Reading an antibody interface with a helix-turn-helix protein, mutation by mutation

The target, a helix-turn-helix domain-containing protein from Roseivirga: MSKHNSNLNLQIIPEEQFNSRIDKIEGTLSELLEFVKHINKASVIPNMLTSDQVMEALNIKRWKFDQLIADGELEYIRKGRKIYVPEASIKQYFGIK

The starting antibody Fv, heavy and light chains: VH: QVQLVQSGAEVKKPGSSVKVSCKASGGSLLSVFISWVRQAPGQGLEWMGWILVVTGTTNYAQKFQGRVIITADESSNTAYMELNSLKSEDTAVYYCAKNAQPIYTRGRKDYIRAFDIWGQGTMVTVSS VL: DIVLTQTPLSLPVSLGDQASISCRSSQSLLDSEGITWLHWYLQKPGQSPKLLIYKVSNRFSGVPDRFSGSGSGTDFTLKISRVEAEDLGVYFCSQVDETGAVTFGAGTKLELK

Computed backbone of the complex, before any changes:
């Protein structure tokens, strides 16, 4: 479930409350993407995240991740049985730059 | 436009296993959830589990955990459900079904997460 | 596990009648994003189930407007304004929880008096 504070979001979420949750996700995503950029050359290969990295960065469980893939909300590349999601696709989904 | 065609009826003895296939045509199974749902004679519907082929993720109903194995073969566009250690109460029609894709209405994406296409069903009879 | 209780289990009607079918869940179906994944299916005799209503009140493609769904929280209703012969069969509600697990109600058989 959520791994942080005791706050629970079990209800229909007003736009303002939804935006607040998005802001938290954006902060976490920024931190993760900074680490990923550390291991990639910025000029040639786009930053890619594994499914586990996406789930951790967005604080979502497997069901939600699978839904995002199945619904076409996230672009992906497959290598064997592994899924990689471009950083740009995550930013586009959340409307970030 | 997607169609799901299942393998034929089977008669099994208690303690054995059955593997039912579900072949898709008119569309790829790669990015869709495929669920297996059964219906005992004169009874209601019972969800057994699903697979998302592209990620290989499965989710099984607690009742069937340990007895059901759901797989897919991407190259043949076919999903499978295997049920082990069969008992007489496993006598049922077994359906495969896929989740509906989102629809676009007035420029807005509407997510459904319900079963829009079902296979024809496969009768599995377990008797001694 | 979420349990869906349908009432009645059998609903005898005459053609042209209004029919009302209830689905009650053991806990609220409102998810953490404010959405209720409660669906209705019709299974006609000898056929696979077909989707009628998704997310409480949305008619699926090709479903006549005499079908309507309503409700919230734990109480949901499917209504048929004028029953036609093609509407006979068993109606199931279903829900999808936040793990992706699915449960069905026991069904309501709509049949002629």
């Amino acid at each position: 479930m959520s791994k942080h504070n005791s706050n629970l979001n079990l209800q229909i979420i007003p736009e303002e409350q939804f935006n607040s949750r998005i802001d938290k996700i954006e902060g976490t995503l920024s931190e993760l993407l900074e680490f990923v950029k550390h291991i990639n050359k910025a000029s040639v290969i786009p930053n890619m995240l594994t499914s586990d990295q996406v789930m951790e960065a967005l604080n979502i469980k497997r069901w939600k991740f699978d839904q995002l893939i199945a619904d076409g909300e996230l672009e992906y590349i497959r290598k064997g049985r592994k899924i990689y999601v471009p950083e740009a696709s995550i930013k586009q989904y959340f409307g970030i730059k | 436009q997607v169609q799901l065609v299942q393998s034929g009826a089977e008669v099994k003895k208690p303690g054995s296993s059955v593997k039912v296939s579900c072949k898709a045509s008119g569309g790829s199974l790669l990015s869709v959830f495929i669920s297996w749902v059964r219906q005992a004679p004169g009874q209601g519907l019972e969800w057994m589990g699903w697979i998302l082929v592209v990620t290989g993720t499965t989710n099984y109903a607690q009742k069937f955990q340990g007895r059901v194995i759901i797989t897919a073969d991407e190259s043949s566009n076919t999903a499978y459900m295997e049920l082990n250690s069969l008992k007489s109460e496993d006598t049922a029609v077994y359906y495969c079904a896929k989740n509906a894709q989102p629809i676009y209405t007035r420029g807005r994406k509407d997510y459904i997460r319900a079963f829009d296409i079902w296979g024809q069903g496969t009768m599995v009879t377990v008797s001694s | 596990d979420i349990v869906l209780t349908q009432t009645p289990l059998s609903l005898p009607v005459s053609l042209g009648d209004q029919a009302s079918i209830s689905c009650r869940s053991s806990q609220s179906l409102l998810d953490s994003e404010g959405i209720t994944w409660l669906h209705w299916y019709l299974q006609k005799p000898g056929q696979s189930p077909k989707l009628l209503i998704y997310k409480v009140s949305n008619r699926f493609s090709g479903v006549p407007d005499r079908f309507s769904g309503s409700g919230s929280g734990t109480d949901f209703t499917l209504k048929i304004s004028r029953v036609e012969a093609e509407d006979l069969g068993v109606y199931f509600c279903s829900q999808v929880d936040e793990t992706g697990a699915v449960t069905f109600g026991a069904g309501t058989k709509l049949e002629l008096k």

The site centres on a target helix that carries Trp63, Lys64, Asp66, Gln67, Ile69, Ala70 and Asp71, and continues to Glu73, Tyr76 and Arg78. At the start, heavy Phe33, heavy Trp50 and light Val96 surround target Trp63. Heavy CDR-H2 hydrogen bonds to target Asp66, heavy CDR-H3 reaches target Gln67, Asp71 and Glu73, and light Glu33 pairs with target Lys64.

All structures and binding outcomes here come from computation, and none has been checked by experiment. Residues are numbered sequentially along each chain, not by an antibody scheme. Each variant is compared with the parent sequence, the best design up to that point.

What does light S32T, which adds a methyl group in CDR-L1, do?

Result: It is predicted to be neutral, and the parent sequence stays. Neither serine nor threonine makes a lasting contact with the target here. Heavy Lys109 stops packing against target Glu73, at no evident cost.

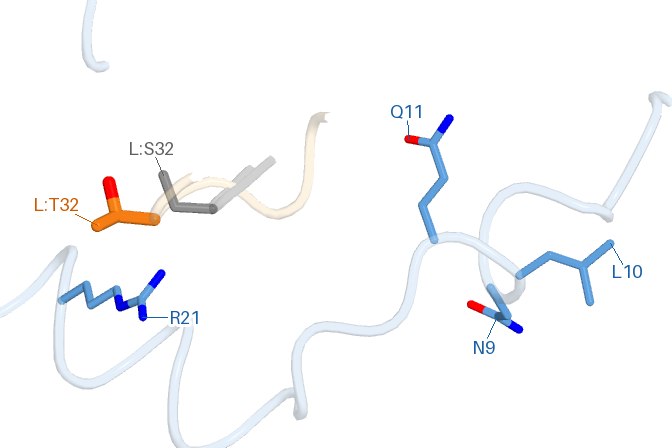
Light S32T near target Asn9, Leu10, Gln11 and Arg21, with the old side chain gray, the new one orange and target residues blue. In every panel, a dashed line is a polar contact in that particular model; the text counts only contacts that most of the models share.

How do heavy T55I and light T99S fare together?

Result: Computed binding goes down, and both are discarded. Heavy Thr55 hydrogen bonds to target Asp66, which isoleucine's side chain cannot do, while light Thr99 only grazes target Trp63. The lost hydroxyl is a plausible cause, but the variant has no reliable modelled placement and the two mutations cannot be separated.

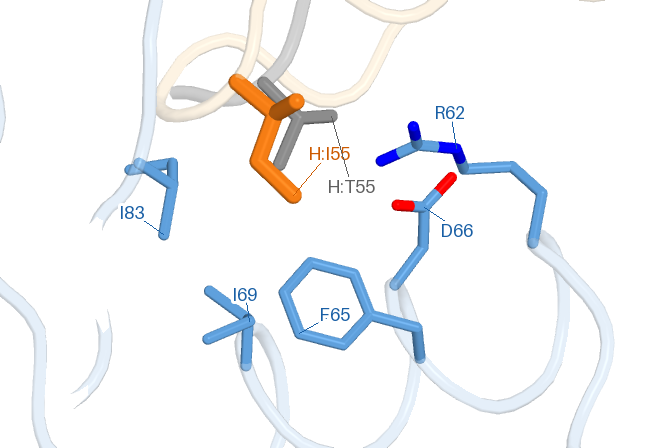
Heavy T55I with target Arg62, Phe65, Asp66, Ile69 and Ile83.

What happens when light G100I puts a branched side chain in CDR-L3?

Result: It is predicted to diminish binding sharply and is dropped. Light Gly100 lies at the edge of target Trp63, and with isoleucine the complex cannot be modelled with confidence. There may be no room for a side chain, or the loop may need a backbone shape that glycine allows.

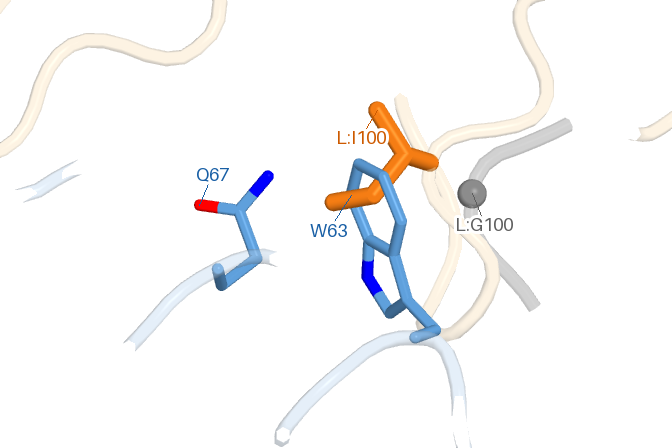
Light G100I, laid onto the parent sequence's pose, with target Trp63 and Gln67.

What about light G34M combined with light G100K?

Result: Computed binding falls steeply, so neither is kept. Light Gly34 has no steady contact with the target, light Gly100 skims target Trp63, and the variant's placement is uncertain. The outcome fits a need for glycine at light 100, though the methionine could also contribute.

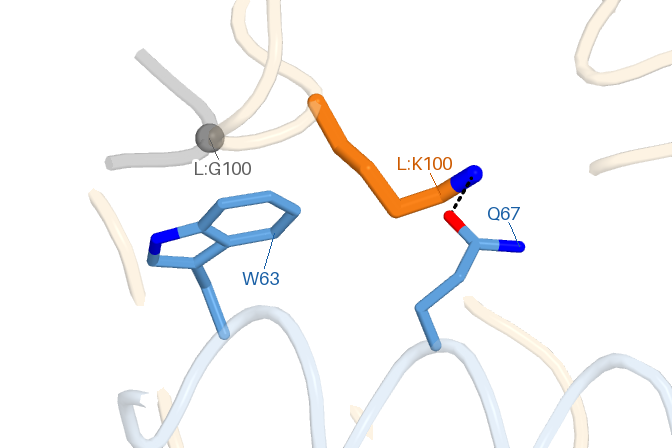
Light G100K with target Trp63 and Gln67.

How does heavy T57S, which removes a methyl group in CDR-H2, turn out?

Result: It is predicted to boost binding, and this variant becomes the parent sequence. Heavy Thr57 packs against target Arg62 and Asp66 and hydrogen bonds to the latter. Serine gives up the packing but keeps the bond, and heavy Thr55 now rests against target Ile69. The smaller residue may let the loop settle closer to the helix.

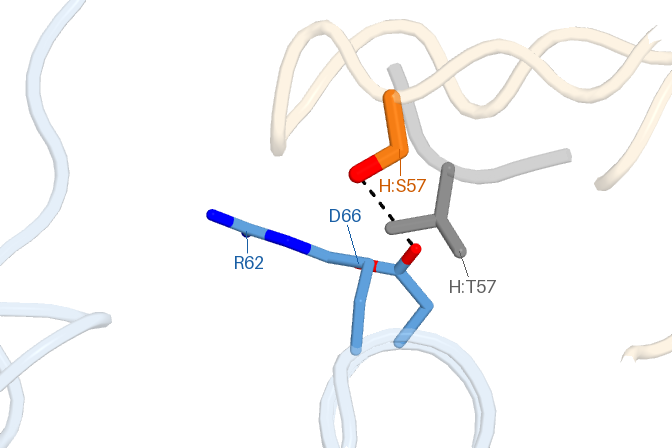
Heavy T57S with target Arg62 and Asp66.

What does heavy T55I do on its own?

Result: The mutation is predicted to be deleterious and is set aside. Isoleucine keeps threonine's packing against target Asp66 and Ile69 and adds target Phe65, but loses the hydrogen bond to Asp66. Heavy Leu52 also leaves target Ala70. Extra nonpolar contact apparently does not make up for taking a partner away from a carboxylate.

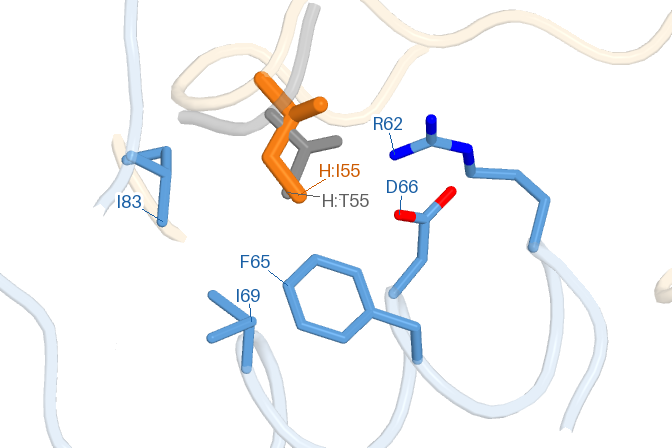
Heavy T55I beside target Phe65, Asp66 and Ile69.

What follows from heavy S31K together with heavy R113Y?

Result: Computed binding goes up, and both enter the parent sequence. Heavy Arg113 hydrogen bonds to target Gln67 but holds a positive charge close to target Lys64. Tyrosine removes that charge, packs against target Trp63 and Gln67, and hydrogen bonds to target Asp71. Heavy Lys31 leans on target Ala70, which serine only brushes. Elsewhere, heavy Val54 trades target Arg78 for Ile69, and heavy Pro102 loses its packing on target Asp71. Relief of charge repulsion is an attractive explanation, but neither mutation is tested alone.

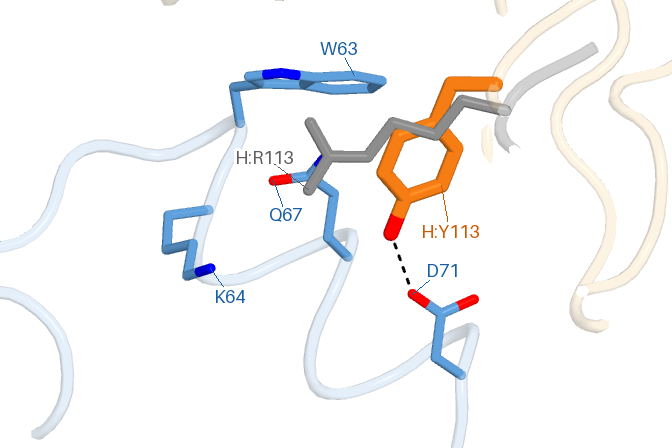
Heavy R113Y with target Trp63, Lys64, Gln67 and Asp71.

How does CDR-L3 respond to light D97S and light G100S?

Result: The pair is predicted to diminish binding greatly and is rejected. Both original residues lightly touch target Trp63. Light Ser97 loses that touch, light Ser100 packs against the ring, and heavy Tyr113 loses its hydrogen bond to target Asp71. Even a small side chain at light 100 may disturb the fit, although losing the aspartate could matter too.

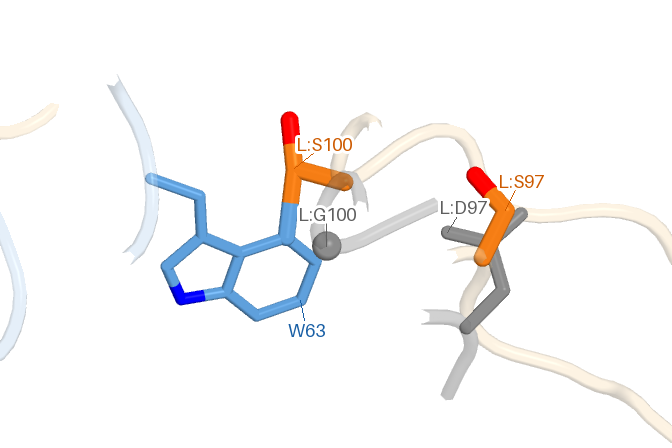
Light G100S and light D97S with target Trp63.

What is the effect of light E33Y, which swaps an acid for an aromatic ring?

Result: Computed binding stays about level, and the parent sequence is retained. Light Glu33 forms a salt bridge with target Lys64, whereas tyrosine hardly reaches it. The bridge seems dispensable, perhaps because water competes well for charges at the edge of an interface.

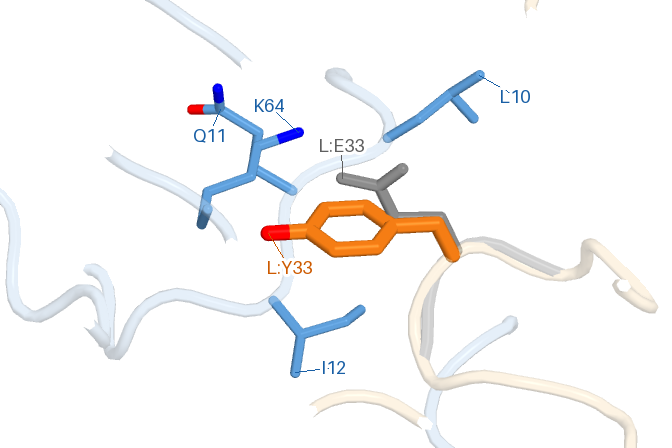
Light E33Y with target Leu10, Gln11, Ile12 and Lys64, the old binder laid onto the new pose.

Where does heavy L30F, a larger hydrophobic residue in CDR-H1, lead?

Result: It is predicted to diminish binding, so leucine stays. In the parent sequence, heavy Leu30 has only glancing contact with target Tyr76 and Arg78. Phenylalanine packs against that arginine, often a favorable pairing, so the contacts do not explain the decline.

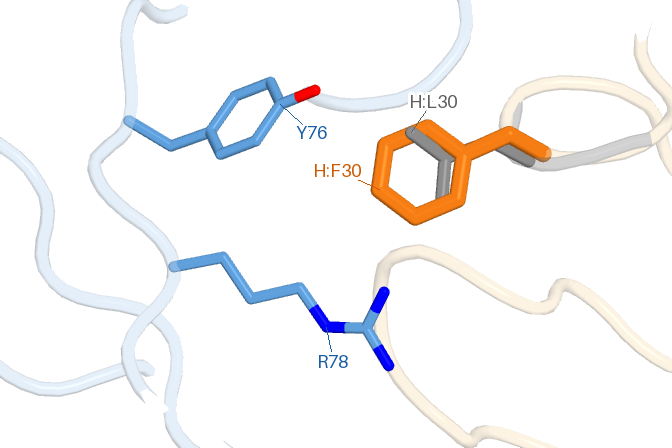
Heavy L30F with target Tyr76 and Arg78, the old binder laid onto the new pose.

What comes of heavy L52F with light E33Q?

Result: Computed binding goes down, and neither is carried forward. Heavy Phe52 keeps leucine's contacts with target Asp66 and Ala70 and adds target Ile69. However, heavy Val54 and Thr55 both lose that isoleucine, and heavy Lys31 loses target Ala70. Light Gln33 gives up the salt bridge to target Lys64. Since light E33Y loses the same bridge harmlessly, crowding by the phenylalanine is the likelier cause, though unproven.

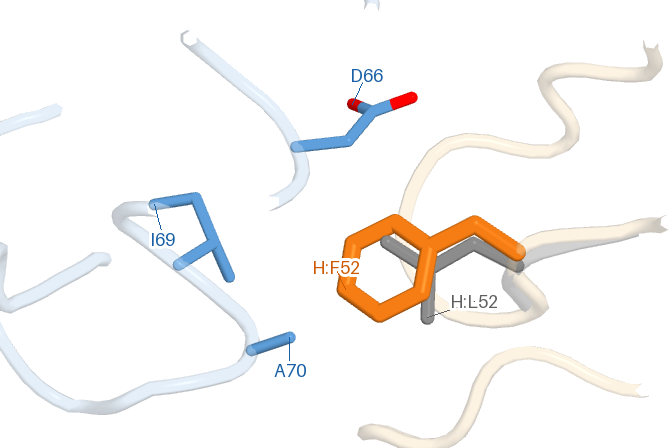
Heavy L52F with target Asp66, Ile69 and Ala70.

How do two conservative mutations, heavy V54T and heavy K109R, perform?

Result: Together they are predicted to be strongly deleterious, and both are dropped. Threonine, like valine, packs against target Ile69 and Tyr76. Arginine, like lysine, forms a salt bridge with target Glu73 and a hydrogen bond to the backbone of target Asp71. These unchanged contacts do not account for the drop. Burying a hydroxyl on a hydrophobic patch is one possible cost.

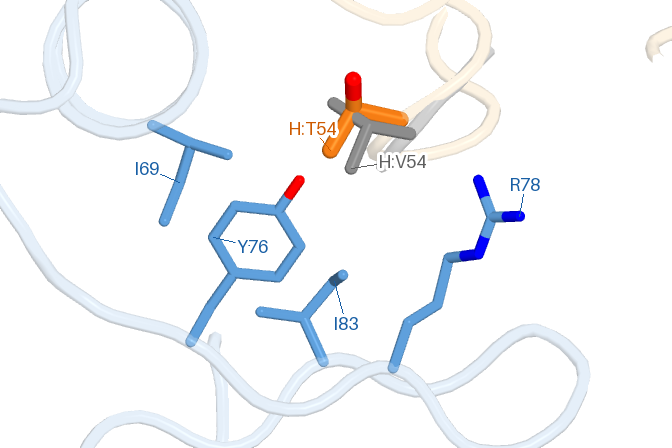
Heavy V54T with target Ile69, Tyr76, Arg78 and Ile83.

What happens with heavy L52V and light E98W?

Result: Computed binding drops a long way, and the parent sequence stands. Heavy Leu52 covers target Asp66 and Ala70, while light Glu98 sits at the fringe of target Trp63. Valine might be too short, or tryptophan too bulky, but without a trustworthy model of the complex both ideas are guesses.

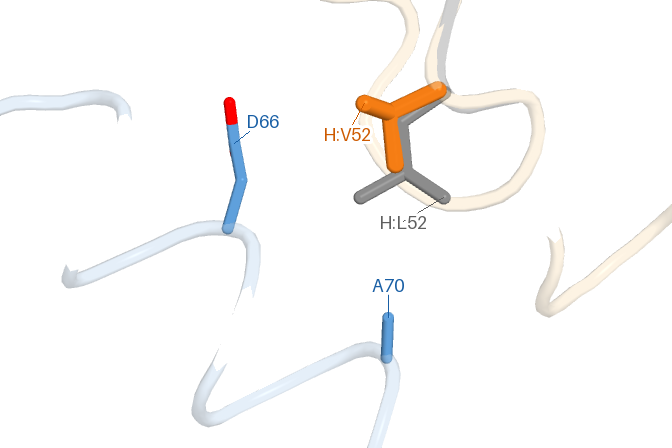
Heavy L52V, laid onto the parent sequence's pose, with target Asp66 and Ala70.

And if heavy L52F is paired with light G100P?

Result: This combination is predicted to diminish binding severely and is not kept. It replaces the leucine over target Asp66 and Ala70 and the glycine beside target Trp63, and yields no dependable placement. Proline restricts the backbone where glycine frees it, but both positions are already suspect, so either could be responsible.

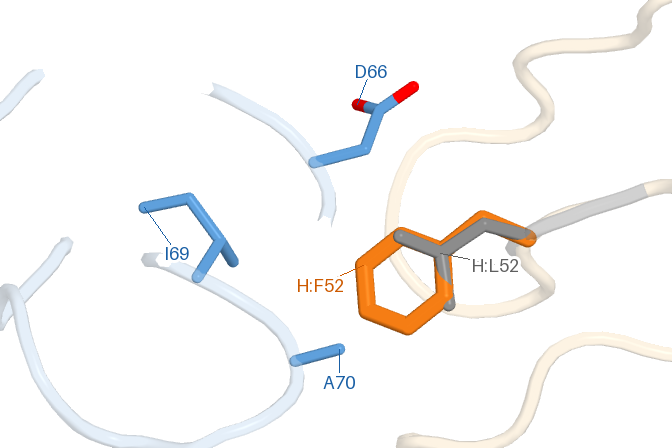
Heavy L52F, laid onto the parent sequence's pose, with target Asp66, Ile69 and Ala70.

What does one more carbon do in light V96I?

Result: The predicted effect is neutral, and valine remains. Both side chains pack against target Trp63, so this position appears to accept either branched hydrophobic residue.

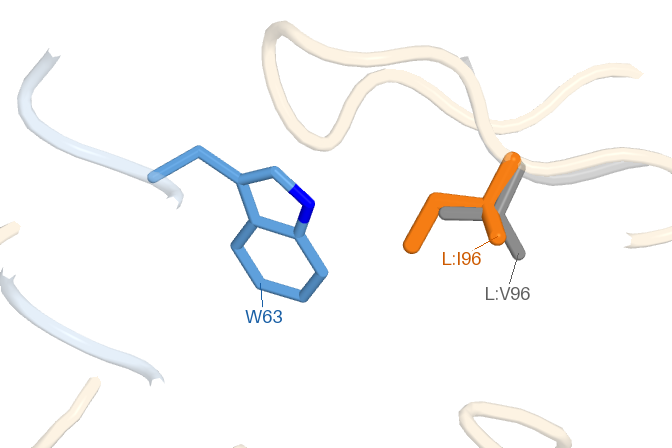
Light V96I with target Trp63.

How does heavy N99M, near the base of CDR-H3, fare?

Result: It is predicted to be beneficial and joins the parent sequence. Heavy Asn99 scarcely touches target Trp63, whereas methionine packs against it. A flexible, nonpolar side chain probably suits the indole ring better than a short amide does. Two earlier contacts also return: heavy Val54 with target Arg78, and heavy Pro102 with target Asp71.

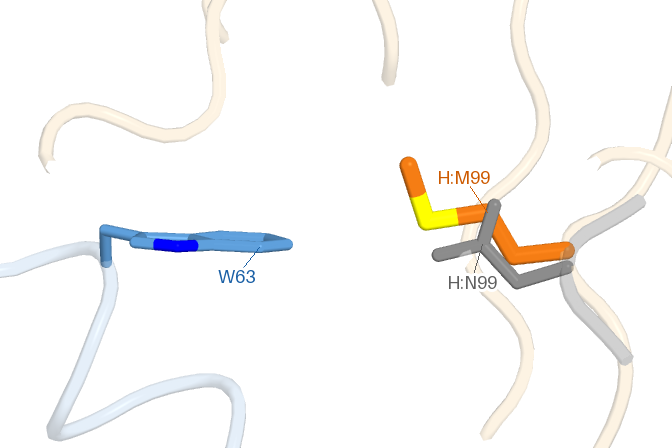
Heavy N99M with target Trp63.

What about light E98D, which shortens an acidic side chain?

Result: Computed binding is essentially unchanged, so the mutation is not adopted. Either acid makes only marginal contact with target Trp63. Heavy Tyr111 gains packing against target Glu73 without a clear benefit.

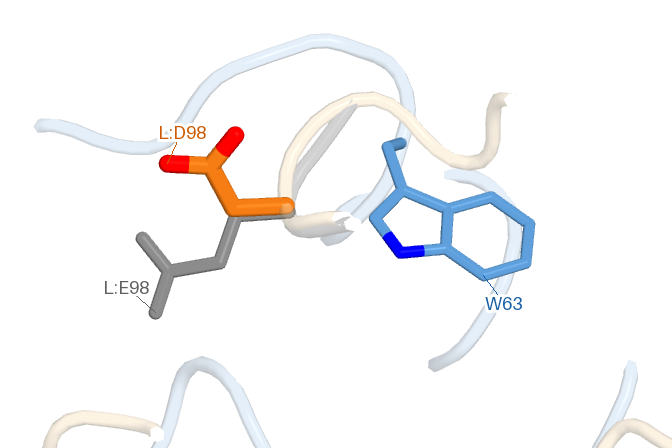
Light E98D with target Trp63, the old binder laid onto the new pose.

What happens when heavy V53P adds a proline and heavy P102L removes one?

Result: The pair is predicted to boost binding, and both are carried forward. Heavy Pro102 packs against target Asp71, but proline has no backbone NH to donate. Leucine keeps that packing, adds a backbone hydrogen bond to Asp71 and reaches target Glu73. Heavy 53 makes no steady target contact before or after, though proline could stiffen CDR-H2. The leucine offers the more direct explanation, but its share is not isolated.

Other contacts shift as well. Heavy Phe33 picks up packing against target Gln67, and heavy Tyr111 against target Glu73. Heavy Val54 leaves target Arg78, heavy Ser57 loses a contact with target Arg62, and heavy Lys109 gives up its hydrogen bond to the backbone of target Asp71.

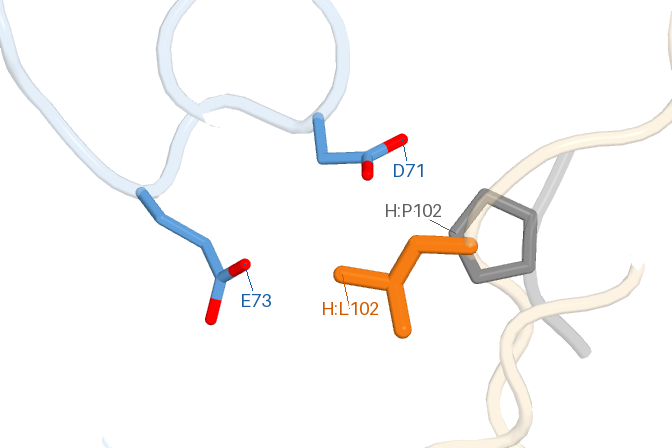
Heavy P102L with target Asp71 and Glu73, the old binder laid onto the new pose.

That variant is the best overall, with a confidently modelled interface and far better predicted binding than the start. It carries heavy S31K, V53P, T57S, N99M, P102L and R113Y, and the light chain is unchanged.

The final design: VH: QVQLVQSGAEVKKPGSSVKVSCKASGGSLLKVFISWVRQAPGQGLEWMGWILPVTGSTNYAQKFQGRVIITADESSNTAYMELNSLKSEDTAVYYCAKMAQLIYTRGRKDYIYAFDIWGQGTMVTVSS VL: DIVLTQTPLSLPVSLGDQASISCRSSQSLLDSEGITWLHWYLQKPGQSPKLLIYKVSNRFSGVPDRFSGSGSGTDFTLKISRVEAEDLGVYFCSQVDETGAVTFGAGTKLELK

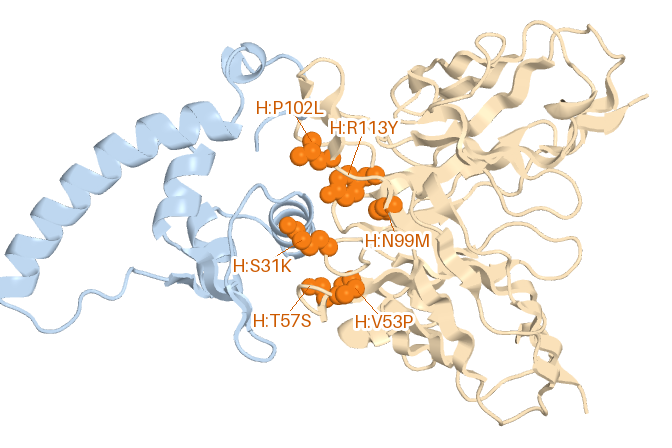
The whole final complex, with the target pale blue, the binder pale orange and side chains that differ from the start as orange spheres.

What does this target want from a binder? Around target Trp63, the predictions favor aromatic and nonpolar side chains: heavy Phe33, Trp50 and Tyr113, and valine or isoleucine at light 96. They also favor methionine at heavy 99, although its packing against the ring is not a steady contact in the final model.

At target Asp66 they favor small hydroxyl residues, heavy Thr55 and Ser57. Beside these, medium-sized hydrophobic residues, heavy Leu52 and Val54, cover target Ala70, Ile69 and Tyr76. Target Asp71 takes hydrogen bonds from heavy Tyr113 and the backbone of heavy Leu102. Target Glu73 pairs with heavy Lys109 and Tyr111, and target Arg78 with heavy Glu74 in the framework.

The predictions argue against replacing light Gly100, losing the hydroxyl at heavy 55 or putting phenylalanine at heavy 30. On weaker evidence from paired mutations, they also discourage resizing heavy Leu52, making heavy 54 polar and placing a positive charge near target Lys64. Across these variants, an added contact alone is a poor guide: the predictions tend to favor side chains that fit while preserving the hydrogen bonds to target Asp66 and Asp71.